We start from a 126-residue nanobody that has no settled place on its target: the prediction cannot say with confidence how the two fit together. The target is a DUF6894 domain-containing protein from Mycoplana dimorpha, or possibly one domain of it.

Target sequence: MPQYYFAITDNEGSQSPDDAFDLSDDNAAIQQARKTLAEMAVDGLPKDAAHPLAVRVYGPDRDLIAELRLDYSSEIYWSRCKNPPRNPTPGRSR

Starting nanobody: EVQLVESGGGLVQPGGSLRLSCAASGRTFSKYNLAWFRQAPGQEREFVAGISSDGEGTLYADSVRGRFTNSRDNSKNTLYLQMNSLRAEDTAVYYCAASTVRALLRLAREKNLQYWGQGTLVTVSS

The predicted pose of the binder on its target:
């Protein structure tokens, strides 16, 4: 089976696993990266926009074949605030 | 919950082979991603191998790749580790572990394993 490698970026920083993963093809590797990213988000969203969650996928030749990122943004409308901020930043779609 | 019991450890010469088994009891075995870890004297516990719940994805520590093969038989609730071309540095207590995390990549981090066996000693004497 082809070997794949994964680098993870989370709130603790970037980590490169040294371990090789035996997966059937590039799509299987990308699906594992998708699962990993989703589970990282359950553990905790990015602290701020400068620190997205990411999984980078490297193929058998150690070349980068995919980078999956999860960017988080929010806009809070303080419904109990009598003086809301002027021109609040609109929330991002998606 | 699941209970895990390792077996098959022993003394073996360098270049030899050994097969470890991990028998599971309790909740449905087929739902867990599974891993092998090992701990040599004076060392931290380190990842050895992982396998997805359906057996279709595997991962191996670079130090064991090509020498070790993990497999599972969900009908017998058993995880296996076939260890070939053993070296003195493979001497350790070997643990099987189970996790509810779905991503195979996450099995390499000890914190993501919820259920652990008691371990079986493998000694490779040169």
């Amino acid at each position: 089976m082809p070997q794949y490698y994964f680098a993870i970026t989370d709130n603790e920083g970037s980590q490169s696993p040294d371990d090789a993963f035996d997966l059937s093809d590039d799509n299987a590797a990308i699906q594992q990266a998708r699962k990993t990213l989703a589970e990282m988000a359950v553990d905790g969203l990015p602290k701020d926009a400068a620190h997205p969650l990411a999984v980078r996928v490297y193929g058998p030749d150690r070349d980068l074949i995919a980078e999956l990122r999860l960017d988080y943004s929010s806009e809070i409308y303080w419904s109990r605030c009598k003086n809301p901020p002027r021109n609040p930043t609109p929330g991002r779609s998606r | 919950e699941v209970q895990l019991v390792e077996s098959g450890g022993g003394l073996v010469q360098p270049g030899g082979s050994l097969r470890l088994s991990c028998a599971a009891s309790g909740r449905t075995f087929s739902k867990y991603n599974l891993a092998w870890f090992r701990q040599a004297p004076g060392q931290e516990r380190e990842f050895v191998a992982g396998i997805s719940s359906d057996g279709e994805g595997t991962l191996y520590a670079d130090s064991v790749r090509g020498r070790f093969t993990n497999s599972r038989d969900n009908s017998k609730n058993t995880l296996y580790l076939q260890m070939n071309s053993l070296r003195a540095e493979d001497t350790a207590v070997y643990y099987c572990a189970a996790s509810t995390v779905r991503a195979l990549l996450r099995l390499a981090r000890e914190k993501n394993l919820q259920y652990w066996g008691q371990g079986t000693l493998v000694t490779v004497s040169s």

All structures and binding outcomes here are computational estimates, and none has been measured. Residues are numbered sequentially along each chain, not by an antibody scheme, and every substitution is in the binder.

What happens with L105D, which puts a negative charge in place of a CDR3 leucine whose contacts are uncertain?

Result: The variant is predicted to bind worse than the starting design, which we keep. It has no reliable placement either, so we can only suspect that a nonpolar side chain suits this position better.

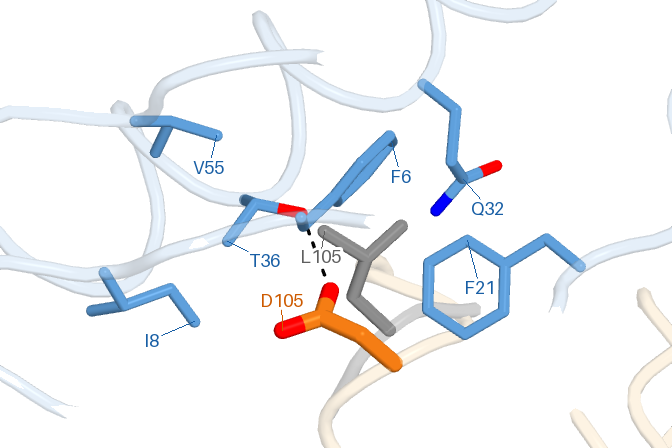
L105D, with the old side chain in gray, the new one in orange, and target residues including F6, I8 and F21 in blue. Only one of the repeated predictions is pictured each time, with dashes for its possible hydrogen bonds; some don't hold up in repeat predictions, and the text doesn't count them.

Does the methyl group of T58 matter? T58S removes it while keeping the hydroxyl, at a CDR2 position with no assignable partners.

Result: Predicted binding is essentially unchanged, and threonine stays. The docking remains too uncertain to interpret.

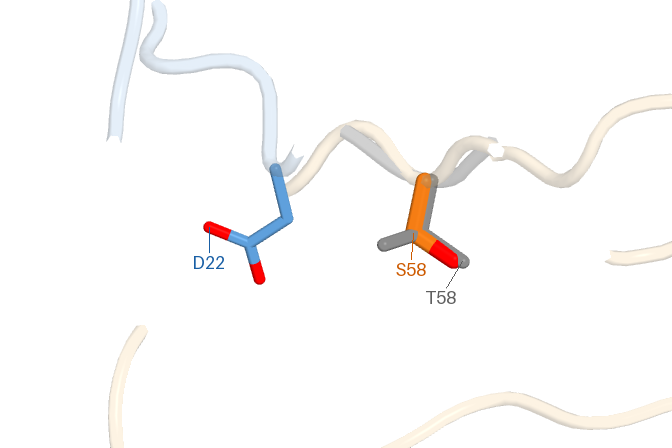
T58S beside target residue D22.

What about a small, uncharged polar residue in CDR3? L105S replaces the leucine, still without defined contacts, with serine.

Result: This is expected to hurt, so leucine is kept. No trustworthy pose emerges, but serine and aspartate together suggest that losing hydrophobic character here is costly.

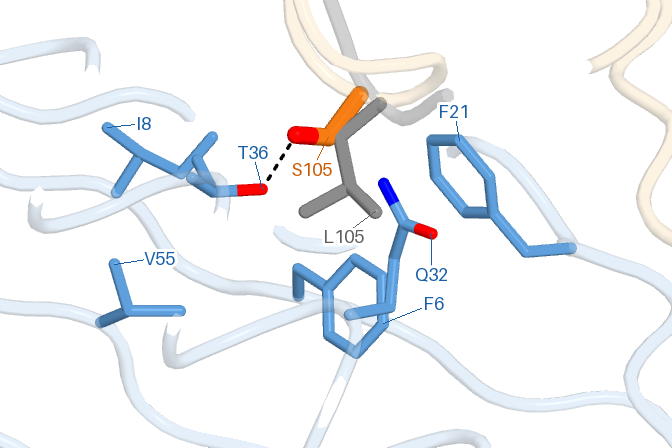
L105S among target residues including F6, I8, F21 and T36.

Suppose two CDR3 neighbors change together? L105V/R106H shortens the leucine and exchanges arginine for a mostly neutral ring, with neither old residue reliably located on the target.

Result: The pair comes out about level in the prediction and is not adopted. The complex is still ill defined. Valine may preserve enough nonpolar character, though the two effects could also cancel.

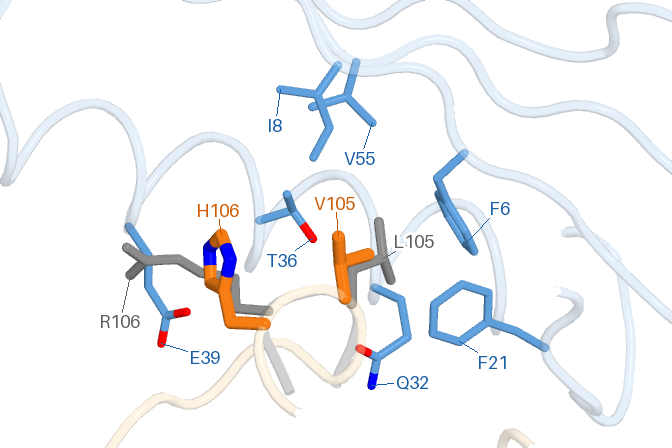
L105V/R106H with target residues including F6, F21, T36 and E39.

How much can two modest aliphatic changes do? L59I/A108V moves a side-chain branch in CDR2 and enlarges an alanine in CDR3, again without established contacts to guide us.

Result: Predicted binding is improved, making this the best design so far. The nanobody now takes a definite pose, with I59 against target D19 and F21, and V108 just grazing D19. Both new residues branch close to the backbone and may steady their loops, but we cannot divide the credit.

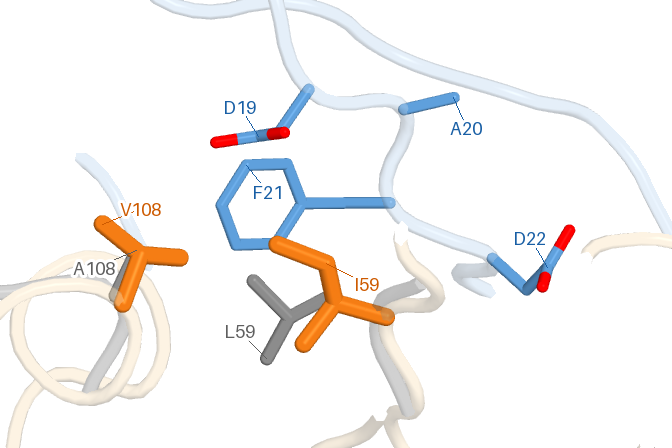
L59I/A108V beside target D19, A20, F21 and D22.

What does a hydrophobic side chain do at CDR2 position 57? G57L replaces a glycine that only brushes target D22 and L23.

Result: The calculation shows no real preference, and glycine stays. The pose shifts, and L57 meets target F21 and Q32. Binder R102 gains contacts with target D43, and A103 with E39, but T58 loses its hydrogen bonds to target D22 and I59 leaves D19. The gains and losses plausibly offset each other.

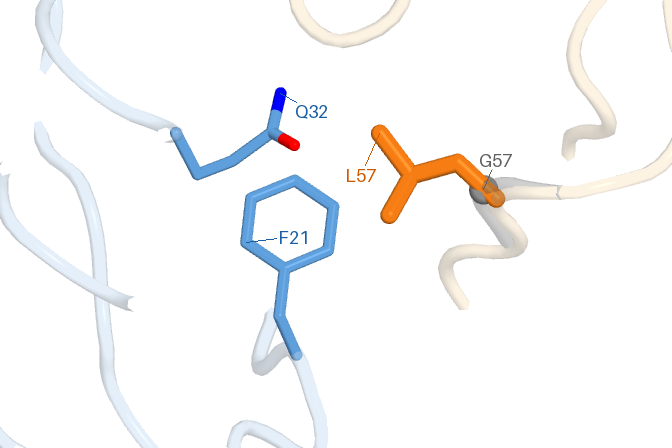
G57L with target F21 and Q32, the old binder superimposed on the new pose.

Would you trade salt bridges for a large aromatic ring? R106W replaces a CDR3 arginine that lies against target E39 and pairs with the charges of both E39 and D43.

Result: Tryptophan is favored by the calculation and is carried forward. It contacts target I8, T36, E39 and M40, and hydrogen bonds to E39. The indole probably pays for the lost salt bridges by covering nonpolar surface between the target's helix and strand while still offering a hydrogen bond donor.

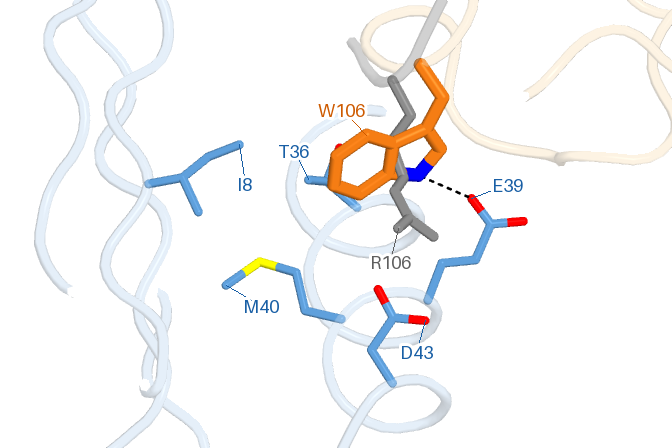
R106W with target I8, T36, E39, M40 and D43.

How does a compact hydrogen bond donor compare? W106T puts threonine where the indole touches target I8, T36, E39 and M40.

Result: The variant is predicted to bind far worse, and W106 remains. The binder can no longer be placed reliably. Threonine likely lacks the reach to make either tryptophan's packing or arginine's salt bridges.

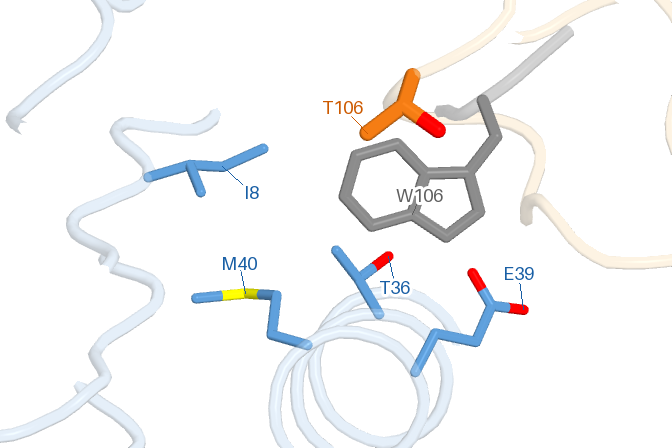
W106T with target I8, T36, E39 and M40.

What if the neighboring CDR3 position becomes aromatic too? L105Y replaces a leucine now resting on target F6, F21 and T36.

Result: Tyrosine comes out ahead in the prediction and joins the best design so far. It keeps those partners and also reaches target I8. Its ring seems to fill this largely hydrophobic patch more fully, which fits the poor showing of aspartate and serine earlier.

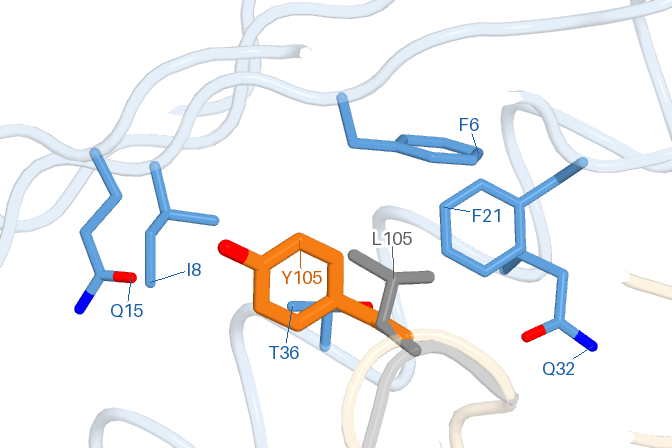
L105Y among target residues including F6, I8, F21 and T36.

Does branching matter at CDR3 position 104? L104I alters a leucine that touches target F21 and uses its backbone to hydrogen bond with Q32.

Result: Predicted binding hardly moves, so leucine is retained. I104 preserves both interactions and adds packing against Q32, while binder I59 picks up target A20. Apparently either isomer serves, and extra contacts need not mean a better design.

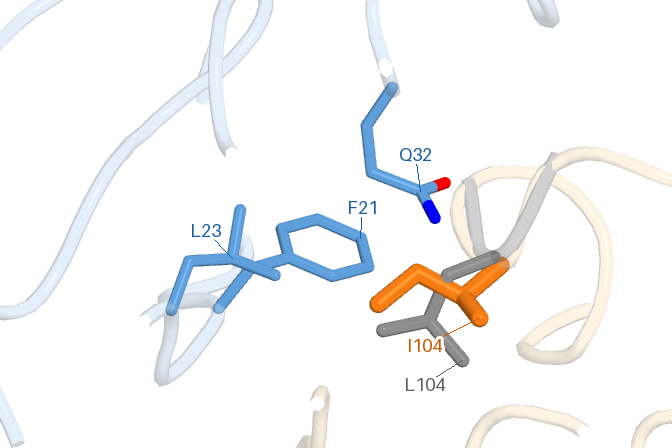
L104I with target F21, L23 and Q32.

How does a long, positive side chain fare in CDR2? G57R replaces the glycine lying at the edge of target D22 and L23.

Result: The calculation strongly disfavors it, and glycine is kept. The pose becomes uncertain, so contacts cannot explain the loss. Since leucine was tolerated, size alone is an unlikely cause; repulsion from target K35 is one possibility.

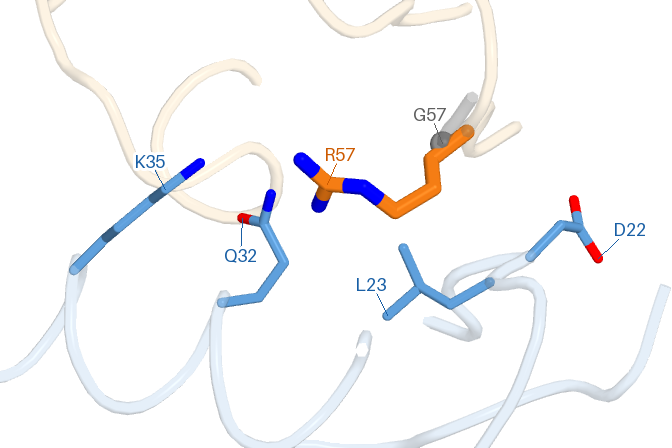
G57R superimposed on the earlier design's pose, with target D22, L23, Q32 and K35.

What follows if CDR3 exchanges a ring at one position for an amide at another? In Y105L/V108N, the outgoing tyrosine contacts target F6, I8, F21 and T36, and the valine scarcely reaches D19.

Result: Predicted binding is greatly reduced, and neither substitution is kept. L105 loses target I8, while N108 hydrogen bonds to D19. Undoing the favorable tyrosine probably accounts for part of the drop. The asparagine's own effect is not isolated, but its new bond does not rescue the pair.

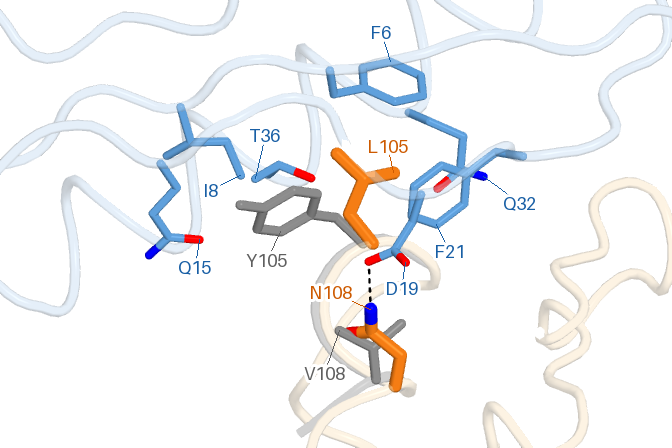
Y105L/V108N with target residues including F6, I8, D19 and F21.

And a positive charge in CDR3? V101R replaces a valine that makes only glancing contact with target E39.

Result: This is expected to help, and the variant becomes the best design so far. R101 lies along E39 and forms a salt bridge with target D43. Elsewhere, binder V108 takes over from I59 against target D19, and Y105 loses its packing with target F21. The likely gain is a renewed charge partner for D43, this time with W106 also in place.

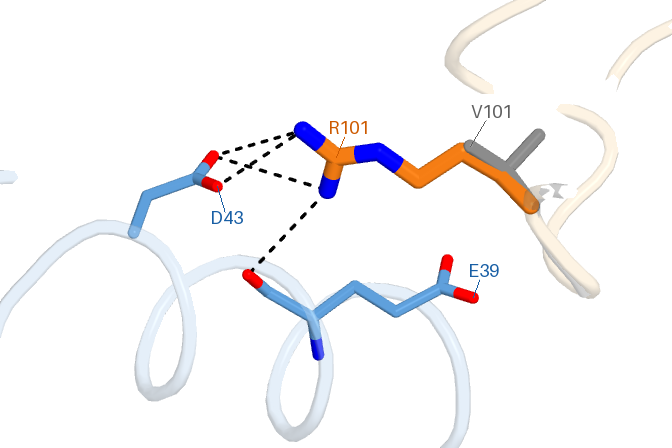
V101R with target E39 and D43.

What do you expect from T58N/V108Y? In CDR2, T58 holds target D22 through a backbone-to-backbone hydrogen bond and through its side chain, while V108 in CDR3 sits against target D19.

Result: The pair falls behind in the prediction and is dropped. N58 keeps only the backbone bond. Y108 hydrogen bonds to target Q15 and touches P17, and binder Y105 gains P17 and F21. However, L104 loses its packing with target Q32, and binder D62 approaches the like-charged target D19. That repulsion or the lost interactions may outweigh the additions, though neither substitution can be singled out.

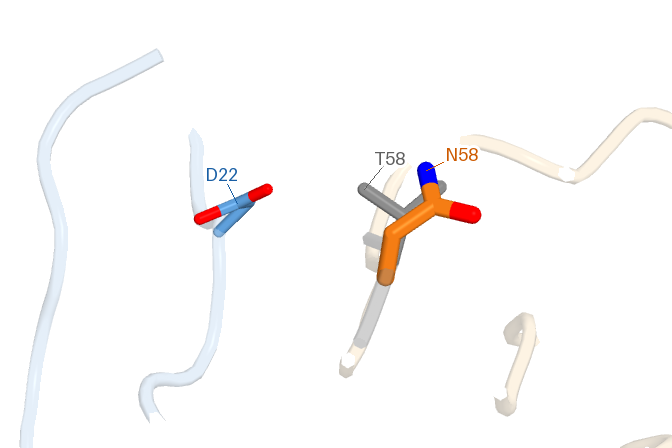
The T58N substitution beside target D22.

Can the positive charge move along CDR3? R101M/Y105R removes the arginine that engages target E39 and D43, and installs one where tyrosine covers target F6, I8 and T36.

Result: This variant comes out far behind in the prediction, so R101 and Y105 stay. M101 still touches E39 but has no salt bridge, and R105 lies against target I8, F21 and T36. Binder L104 loses packing with target Q32, and I59 replaces V108 at D19. Breaking a charge pair and pushing a charge into a hydrophobic patch could both contribute.

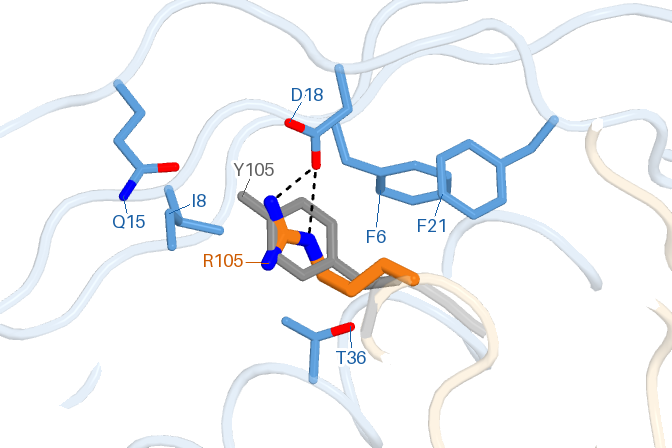
The Y105R substitution among target residues including F6, I8, F21 and T36.

What would a negative charge do at position 57? G57D replaces the CDR2 glycine that lightly touches target D22 and L23.

Result: It is expected to hurt badly and is not kept. D57 forms a salt bridge with target K35, and framework R65 contacts target Q3, but T58 loses its side-chain hydrogen bond to target D22. Perhaps the new pairing disturbs CDR2 and does not repay the cost of stripping water from aspartate. Leucine also disrupted T58, but brought nonpolar packing in return.

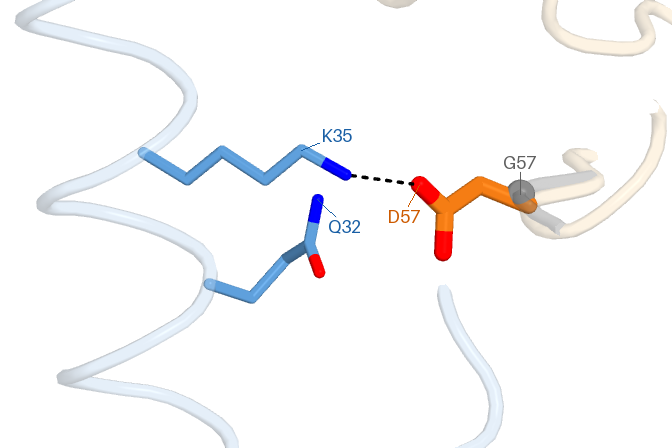
G57D with target Q32 and K35, the old binder superimposed on the new pose.

How about a small polar residue and a different ring? G57S/Y105H changes that same glycine near target D22 and L23, along with the CDR3 tyrosine on target F6, I8 and T36.

Result: Predicted binding drops sharply, and both are discarded. Without a dependable pose, the cause stays open. Histidine may be too small and polar for the patch, serine may disturb CDR2, or both.

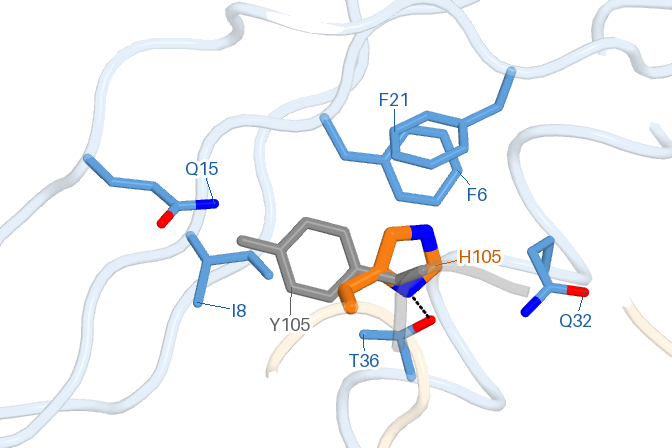
The Y105H substitution among target residues including F6, I8, F21 and T36.

What does reversing a CDR3 charge do? R102D replaces an arginine whose backbone hydrogen bonds to target E39.

Result: The two are about even in the prediction, and arginine stays. D102 keeps the backbone bond and adds packing and a salt bridge with target K35. This suggests that the backbone matters more here than the side chain.

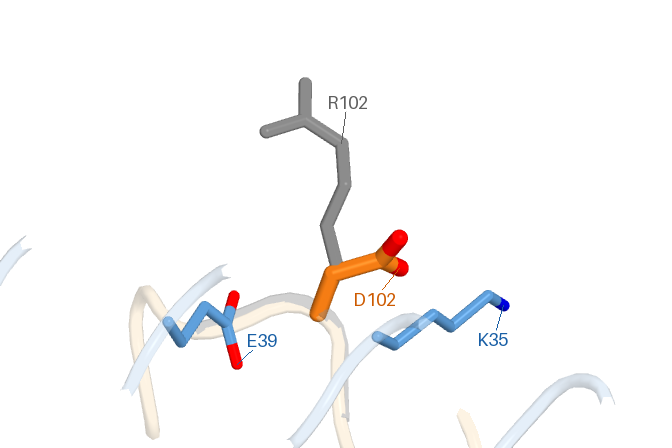
R102D with target K35 and E39.

The best design overall carries L59I/V101R/L105Y/R106W/A108V. It is predicted to bind far better than the starting nanobody, with a confidently modelled interface.

Final sequence: EVQLVESGGGLVQPGGSLRLSCAASGRTFSKYNLAWFRQAPGQEREFVAGISSDGEGTIYADSVRGRFTNSRDNSKNTLYLQMNSLRAEDTAVYYCAASTRRALYWLVREKNLQYWGQGTLVTVSS

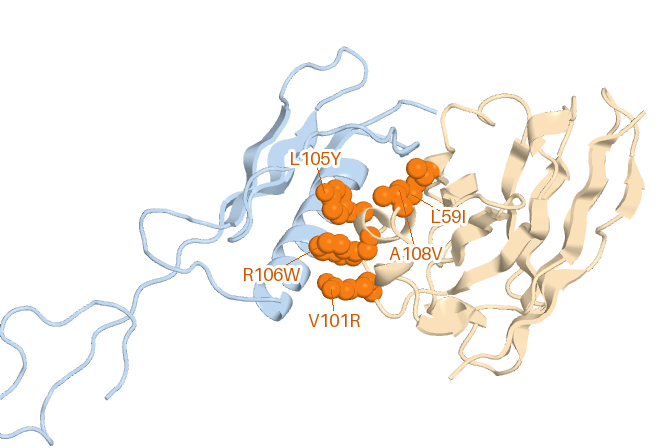
The final complex, with the target in pale blue, the binder in pale orange, and side chains that differ from the start as orange spheres.

So what does this target want from a binder? The predictions favor a CDR3 that lays large aromatic side chains across its strand and helix: tyrosine at 105 on target F6, I8 and T36, and tryptophan at 106 on T36, E39 and M40. Beside them, they favor arginine at 101 to pair with target D43. The backbone of binder residues 102 to 104 bonds to target E39 and Q32, with either charge tolerated at 102 and either leucine or isoleucine at 104.

Along the target's D19 to D22 loop, the favored design has I59 on F21 and V108 on D19, two branched nonpolar residues whose benefit is seen only as a pair. Binder T58 and framework R65 hold target D22, and nothing tried at 57 improves on glycine.

The predictions disfavor small polar residues at 105 or 106, and either arginine or aspartate at 57. They also warn against valuing a new hydrogen bond or salt bridge in isolation: several variants gain one and still fall behind, having given up interactions elsewhere.